Side chains at the interface between a nanobody and a Vgr OB-fold domain

The starting design is a 112-residue nanobody with no convincingly predicted seat on its target, a Gp5/type VI secretion system Vgr protein OB-fold domain-containing protein from unclassified Chloroflexota. Computation supplies every structure here, and every verdict on whether a change helps, harms or preserves binding; nothing is measured.

Target sequence: MIDQALDTSIADLSEQSSSRFWGKYRGLVQSVKDDDRLGRITVLVPSVYGDEESPPALPAWPFAGDKHGFVFLPEKGDGVWIEFEGGDPSLPIWSGAWFAKKEMPDEAAEKKRVLISSAGLKVILDDDDTKLQLLNGDKGEITIAKDGITIRFGSTKIVLDDSGVAINGTAMTVKT

Starting nanobody: EVQLVESGGGLVQAGGSLRLSCVASGIMSDDYFMAWYRQPPGNERDWVATIYRYFEEYADSVKGRFTVSRDNAKNTLYLQMNSLEPEDTATYYCWDFGRKIWGQGTLVTVSS

Predicted structure:
Amino acid sequence: MIDQALDTSIADLSEQSSSRFWGKYRGLVQSVKDDDRLGRITVLVPSVYGDEESPPALPAWPFAGDKHGFVFLPEKGDGVWIEFEGGDPSLPIWSGAWFAKKEMPDEAAEKKRVLISSAGLKVILDDDDTKLQLLNGDKGEITIAKDGITIRFGSTKIVLDDSGVAINGTAMTVKT
Amino acid sequence: EVQLVESGGGLVQAGGSLRLSCVASGIMSDDYFMAWYRQPPGNERDWVATIYRYFEEYADSVKGRFTVSRDNAKNTLYLQMNSLEPEDTATYYCWDFGRKIWGQGTLVTVSS
């Protein structure tokens, strides 16, 4: 009696495991096209879909609503985490990302939090130097640091500090 | 065009080992998405192992026994198969996700 009940339960769990996909899976982004603008993507998940791409996967955004939200679509080839509604492989959800080796941005470090786009636009929170930066390449910069604020394009700059405002060094100054 | 050619299959007794090779006629990159699949006689193709850029994944049935690896200088993907069981009998294929091409397959027969 008890052994038969255990055998039936084991068989049910085995069948459920073979037909349902629980937990997180690594996906590689195949397409981000979504005409309905729901943030859906398609992914490669070989252990689930073999050599086929997934159905459209819905995003799990950290913040979303009517005309507001946190929207960062991945690009083809990016690593994402995939899970399935009720373990159903026809209902994938993408939620978050992973870096392959050598993909981590060079600016990132234990004490540097970064947001960097694929074109190299950067937001950097540098806790070691206690500064916040917005960067576009080597020319465009806004830096808020402990000792002052700098707005720069190439050699042209505005510096604000305890002494006042300086434009291009001593070319124009306004003392406190 | 790029072609994939598997080799290294054959007859082996249970508990034995084989190393399969998949040679590409083109350049393999560090970012390649490739996999090993197998087709048991009279059955559908099953996923065996995948190598993403720098990560590896394995089917539960082969985890701990099989290892996928690559040698970019030789344009070759490997599958090291240890502790082989009769259930591992199949034609083994390599698959290139980026180019969507299969190799021709290599037969592995594991006798009890």
């Amino acid at each position: 009696m008890i052994d038969q009940a255990l055998d039936t339960s084991i068989a049910d769990l085995s069948e459920q495991s073979s037909s349902r996909f629980w937990g997180k899976y690594r996906g590689l982004v195949q397409s981000v096209k979504d005409d309905d603008r729901l943030g859906r993507i398609t992914v490669l998940v070989p252990s689930v879909y073999g050599d086929e791409e997934s159905p459209p996967a819905l995003p799990a955004w950290p913040f979303a609503g009517d005309k507001h939200g946190f929207v960062f679509l991945p690009e083809k080839g990016d690593g994402v985490w995939i899970e399935f509604e009720g373990g159903d492989p026809s209902l994938p959800i993408w939620s978050g990302a992973w870096f392959a080796k050598k993909e981590m941005p060079d600016e990132a470090a234990e004490k540097k939090r970064v947001l960097i786009s694929s074109a190299g636009l950067k937001v950097i929170l540098d806790d070691d130097d206690t500064k916040l930066q917005l960067l576009n390449g080597d020319k465009g910069e806004i830096t808020i640091a402990k000792d002052g604020i700098t707005i720069r394009f190439g050699s042209t700059k505005i510096v604000l500090d305890d002494s006042g405002v300086a434009i291009n060094g001593t070319a124009m100054t306004v003392k406190t | 065009e790029v072609q994939l050619v598997e080799s290294g299959g054959g007859l082996v007794q249970a508990g034995g080992s084989l190393r399969l090779s998949c040679v590409a006629s083109g350049i393999m990159s560090d970012d390649y998405f490739m996999a090993w699949y197998r087709q048991p006689p009279g059955n559908e193709r099953d996923w065996v192992a995948t190598i993403y850029r720098y990560f590896e994944e394995y089917a539960d049935s082969v985890k701990g026994r099989f290892t996928v690896s690559r040698d970019n200088a030789k344009n070759t993907l490997y599958l090291q198969m240890n502790s082989l069981e009769p259930e591992d009998t199949a034609t083994y294929y390599c698959w290139d996700f980026g180019r969507k091409i299969w190799g021709q397959g290599t037969l592995v027969t594991v006798s009890s």

Residues are numbered sequentially along each chain, without an antibody numbering scheme. Every swap is in the binder, and each design is built on and compared with the parent sequence, meaning the best so far.

The first design, T50Y+Y52W+F97N, is inferior by the score. It enlarges two CDR2 side chains and trades a CDR3 ring for a small amide. Neither it nor the parent sequence has a reliable pose, so no contacts can explain the result.

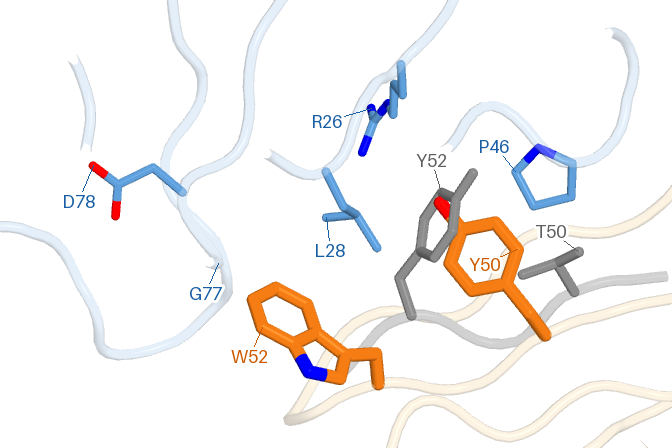
T50Y and Y52W near target Arg26, Leu28 and Pro46, with old side chains gray, new ones orange and target residues blue. Here and below, any dashes link polar atoms that lie close in one sampled model; the text goes by what most predictions agree on, which may be fewer bonds.

With Y52H alone, predicted binding is weaker. Histidine keeps a ring at this CDR2 position, though a smaller, more polar one, and the binder's placement remains uncertain.

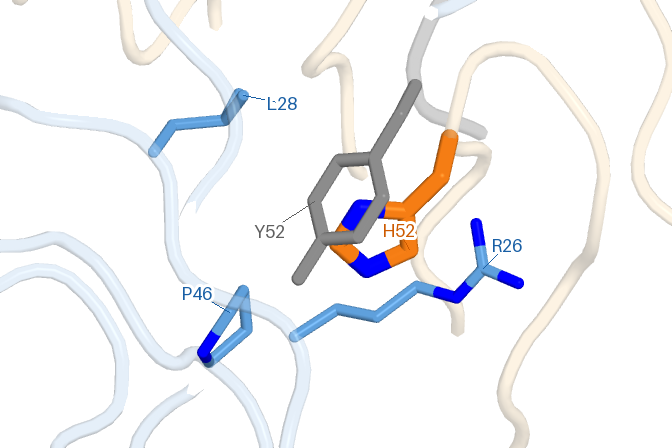
Y52H with target Arg26, Leu28 and Pro46.

F33V+Y52K+F55L scores below the parent sequence. Three aromatic rings leave CDR1 and CDR2 and a positive charge arrives. With no dependable pose, the loss cannot be assigned to any one swap.

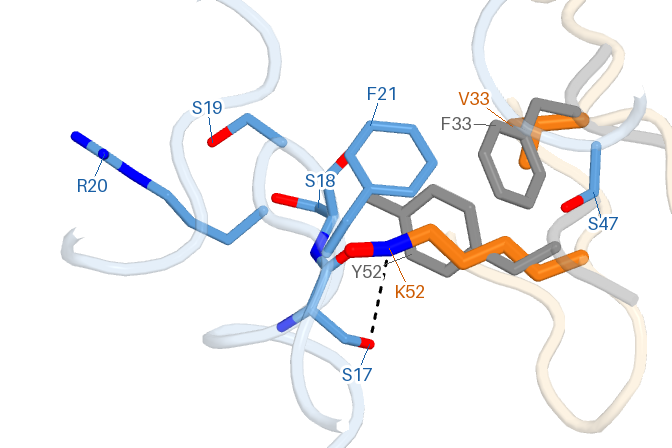
F33V and Y52K near target Arg20, Phe21 and Ser47, with the old binder laid onto the new pose.

Y52T+F55I+W95N is also inferior by the score. Two CDR2 rings become short, branched side chains, and the CDR3 tryptophan becomes an amide. Much potential packing surface disappears, though no trustworthy interface shows whether that is the cause.

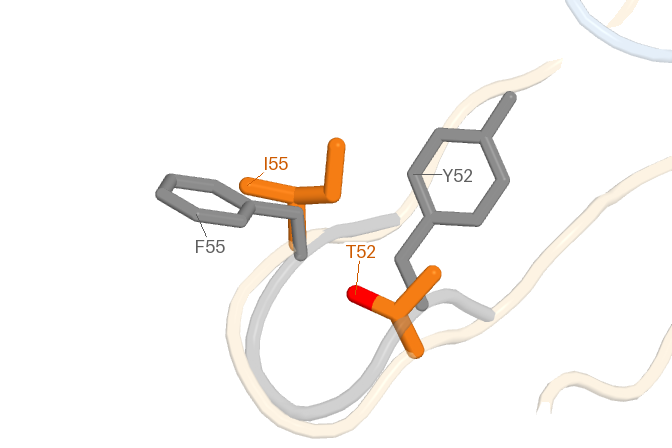
Y52T and F55I, with the old binder laid onto the new pose and no target residue close enough to draw.

D30P weakens predicted binding. Proline removes a negative charge from CDR1 and restricts its backbone, but the binder still finds no definite site.

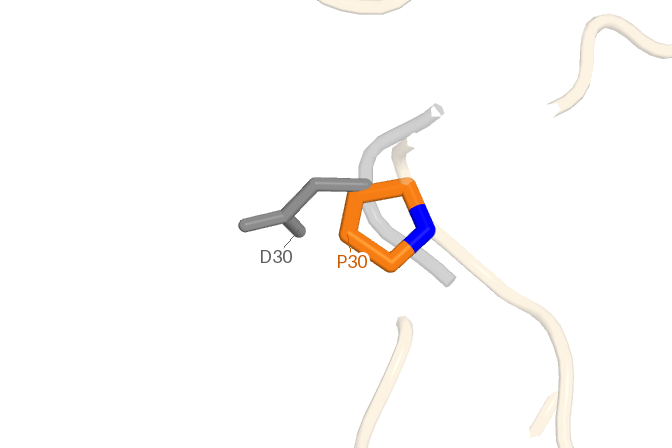
D30P, with the old binder overlaid on the new pose and no target residue near enough to show.

For F33N, the score is again inferior. A hydrophobic CDR1 ring gives way to a small polar group, in a complex too uncertain to interpret.

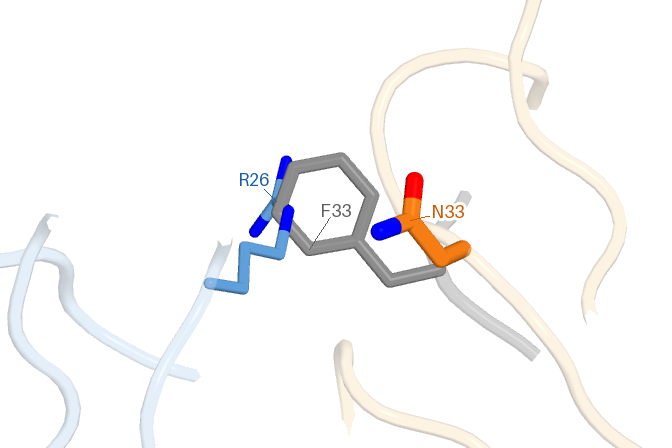
F33N and target Arg26, with the old binder superimposed on the new pose.

F97L gives weaker predicted binding. Leucine keeps this CDR3 position hydrophobic while giving up the flat ring, and the pose stays unresolved.

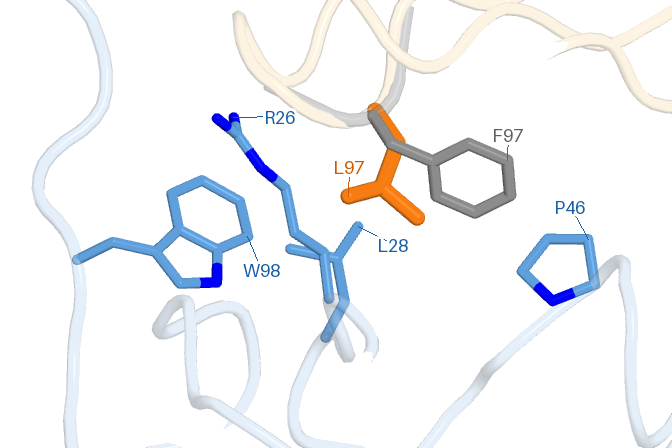
F97L near target Arg26, Leu28, Pro46 and Trp98, with the old binder laid onto the new pose.

F33G ranks below the parent sequence. Glycine removes the side chain altogether and may loosen CDR1, although there are no reliable contacts to consult.

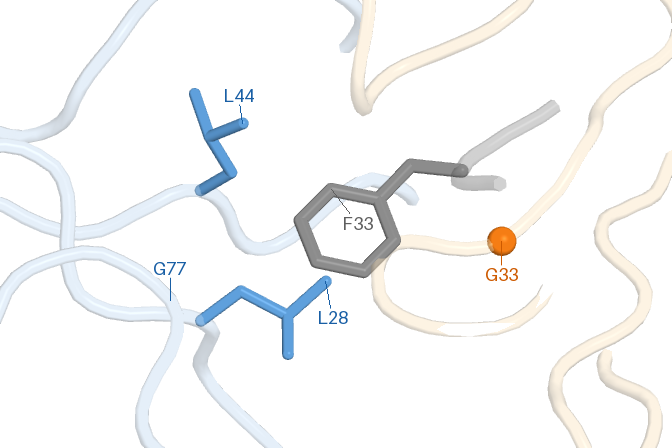
F33G with target Leu28, Leu44 and Gly77.

With E57K, the design is inferior by the score. Reversing this CDR2 charge from negative to positive leaves the binder without a credible docking position.

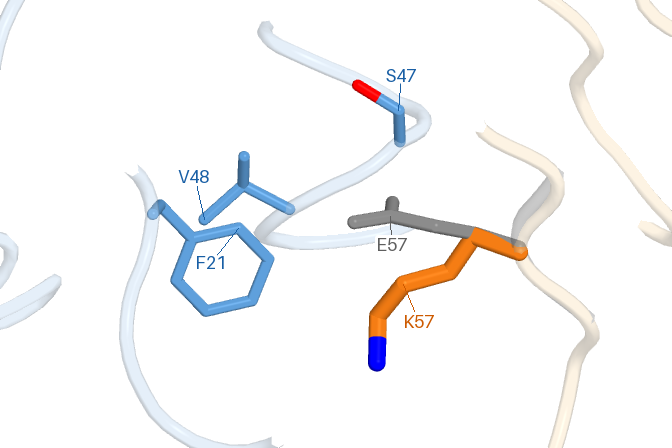
E57K near target Phe21, Ser47 and Val48, with the old binder overlaid on the new pose.

Y54R makes predicted binding weaker. A CDR2 ring becomes a long, positively charged side chain, and the model cannot say what either one touches.

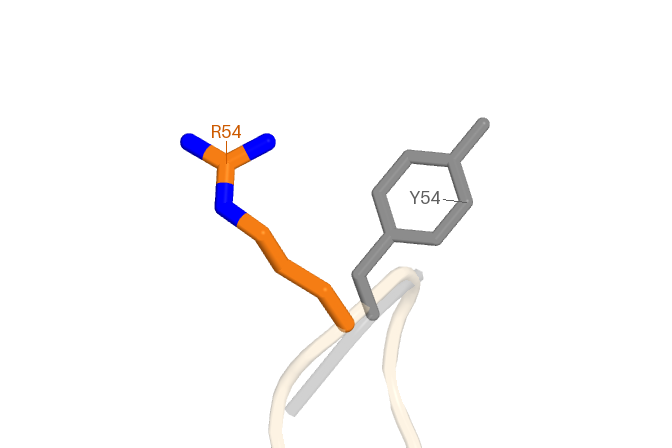
Y54R, with the old binder laid onto the new pose and no target residue within drawing range.

F33V+Y52H is inferior to the parent sequence by the score, and its placement is also doubtful. Since Y52H loses ground alone, this pairing says little about valine at position 33.

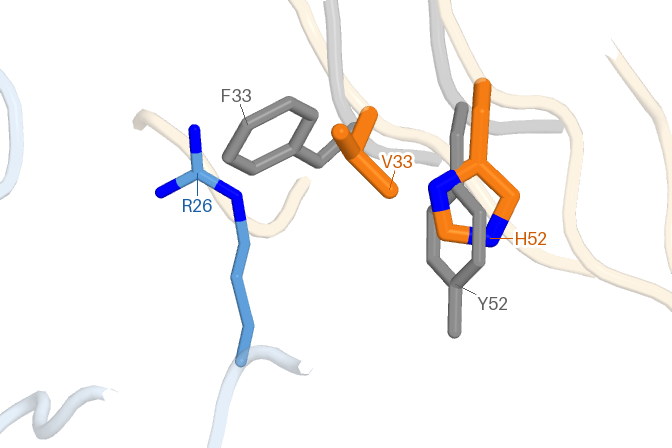
F33V and Y52H with target Arg26, the old binder superimposed on the new pose.

For F33L+R53K, predicted binding is weaker. The swaps preserve hydrophobic character in CDR1 and positive charge in CDR2, and no settled interface emerges to explain the decline.

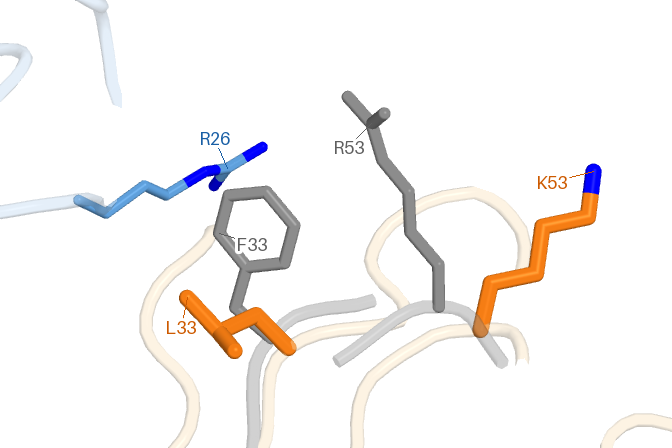
F33L and R53K with target Arg26, the old binder overlaid on the new pose.

T50K+Y54P+F97H scores lower as well. It adds a charge and a backbone constraint to CDR2 and a polar ring to CDR3, again without a reliable pose. The starting design remains the parent sequence.

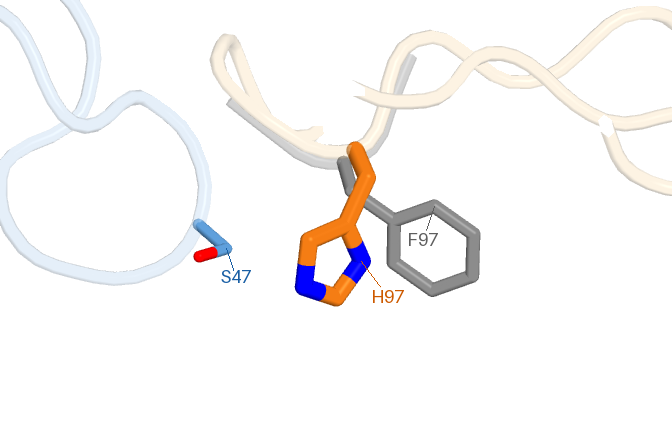
F97H and target Ser47, with the old binder laid onto the new pose.

M34L+F97Y is far superior by the score. Where there was no dependable pose, there is now a defined interface. Binder Tyr97 rests against target Leu44, in a strand, and Asp51, in a loop, and forms a hydrogen bond to the backbone of target Gly50. Tyrosine keeps the ring of phenylalanine and adds a hydroxyl, so it can cover a hydrophobic surface while bonding to a polar neighbor.

That combination plausibly fixes the binder's position, and it fits the earlier results, since leucine, asparagine and histidine each lack a large ring tipped with a hydroxyl. However, the two swaps are not tested separately. Binder Leu34 in CDR1 makes no lasting target contact, but could help by supporting the loop from within. Both swaps pass into the parent sequence.

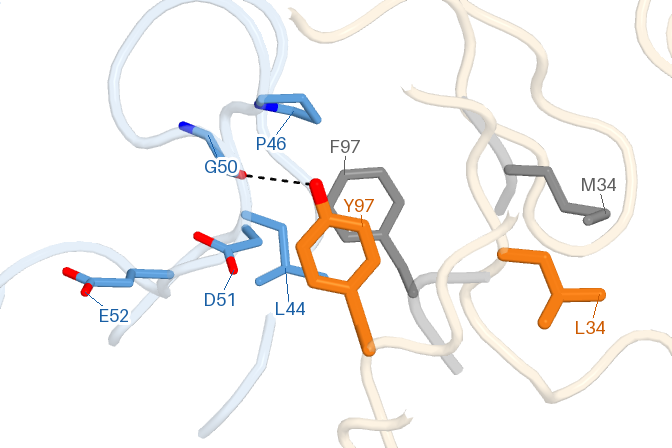
M34L and F97Y with target Leu44, Pro46, Gly50, Asp51 and Glu52.

With Y32L+Y54N+G98N, predicted binding is stronger. Binder position 32, in CDR1, has no persistent target contact before or after. In CDR2, Tyr54 lies against target Lys101, Lys102 and Glu103, whereas Asn54 only brushes Ala100, Lys101 and Lys102. In CDR3, Gly98 has no consistent partner, and Asn98 grazes target Lys76.

These light contacts do not readily explain the gain. A small neutral amide may suit the lysine-bearing target loop, or the swaps may improve the shape of the binder's own loops. None can take individual credit, and all three are carried forward.

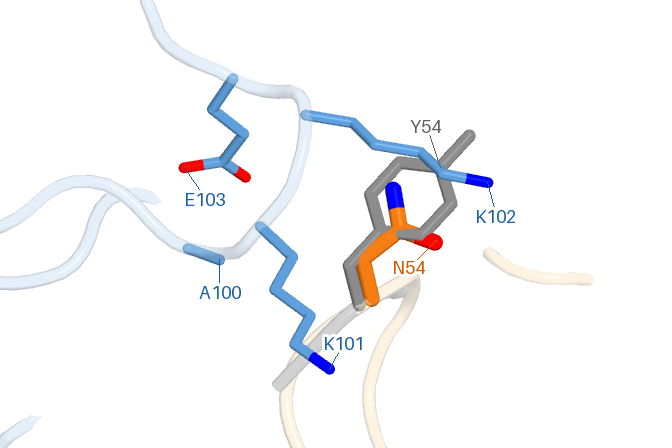
Y54N with target Ala100, Lys101, Lys102 and Glu103.

F33V, on this parent sequence, is superior by the score. Binder Phe33 packs against target Leu28, Leu44 and Lys76, while Val33 keeps the two leucines and lets go of the lysine. A compact hydrophobic side chain seems sufficient for this pair of strand residues, and may let the neighboring binder rings settle more comfortably.

The earlier losses with glycine and asparagine are compatible with a need for hydrophobic contact. Valine and leucine also appear in losing designs, but alongside other swaps and on a parent with no defined pose, so their effect there is unknown. This single swap isolates the benefit of valine in the present setting, and it joins the parent sequence.

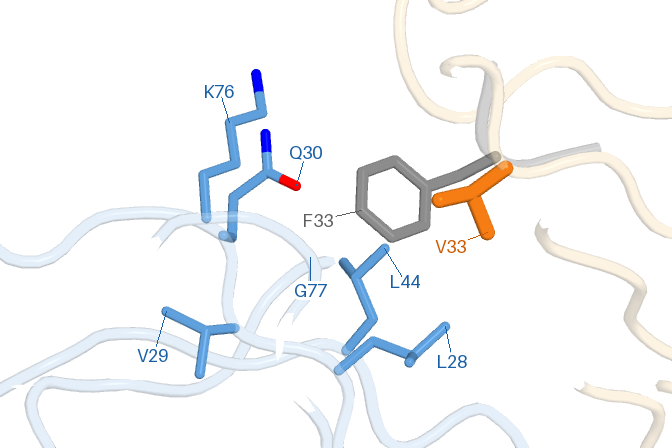
F33V with target Leu28, Leu44, Lys76 and Gly77.

T50V leaves predicted binding essentially unchanged. Binder Thr50 in CDR2 just reaches target Pro46, in a helical segment, while Val50 packs against it. Replacing a hydroxyl with a methyl suits the nonpolar proline ring, yet the closer contact brings no clear gain. The parent sequence keeps threonine.

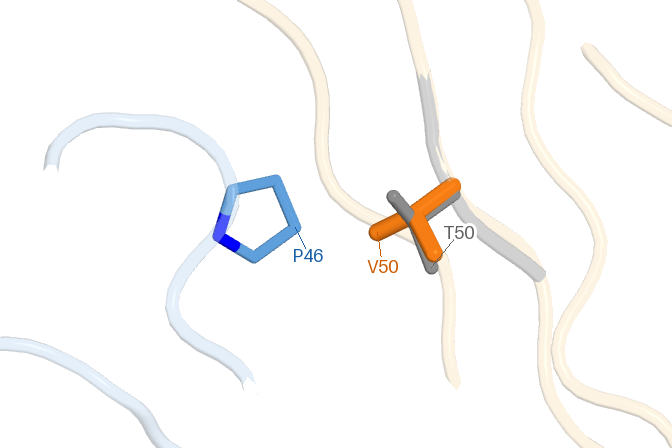
T50V with target Pro46.

The best design overall is therefore Y32L+F33V+M34L+Y54N+F97Y+G98N. Its predicted binding is far stronger than that of the starting design, and its interface is modelled with confidence.

Final nanobody: EVQLVESGGGLVQAGGSLRLSCVASGIMSDDLVLAWYRQPPGNERDWVATIYRNFEEYADSVKGRFTVSRDNAKNTLYLQMNSLEPEDTATYYCWDYNRKIWGQGTLVTVSS

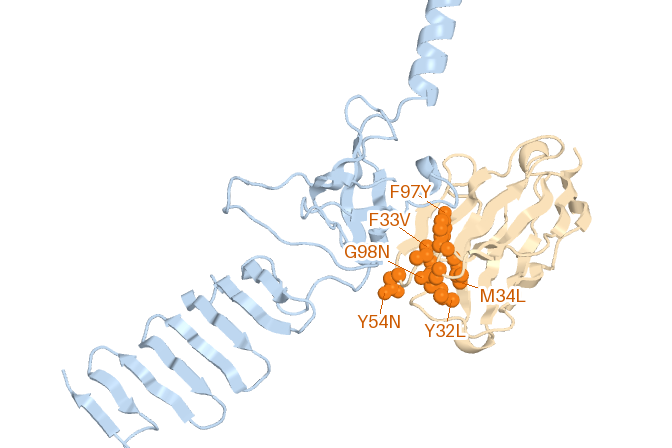
The whole final complex, with the target pale blue, the binder pale orange and side chains that differ from the start as orange spheres.

The predictions favor hydrophobic cover for the target's strands. Binder Val33 meets target Leu28 and Leu44, binder Tyr52 lies against target Leu28 and Gly77, and binder Phe55 contacts target Arg26, Leu28 and Trp98. Beside them, binder framework residue Trp47 covers target Pro46 and Ser47.

At the target's loops, they favor side chains that both pack and hydrogen bond to backbone. Binder Tyr97 bonds to target Gly50 while covering Leu44 and Asp51, and framework Tyr37 bonds to both Gly50 and Asp51. Binder Trp95 and Trp102 also press against that aspartate. In the final model, binder Asn54 packs against target Lys101 and bonds to its backbone.

The preferred binder thus has tyrosine at 97, a compact hydrophobic residue at 33, a small amide at 54, and its aromatic residues at 37, 47, 52, 55, 95 and 102 retained, though those at 37, 47 and 102 are never varied. Extra hydrophobicity at 50 offers no clear predicted benefit. The predictions discourage glycine or asparagine at 33, leucine at 97, removing the rings at 52, 55 and 95, and adding positive charge or proline at the positions tried. Those cautions are tentative, because they come from designs without a reliable pose, many carrying several swaps at once.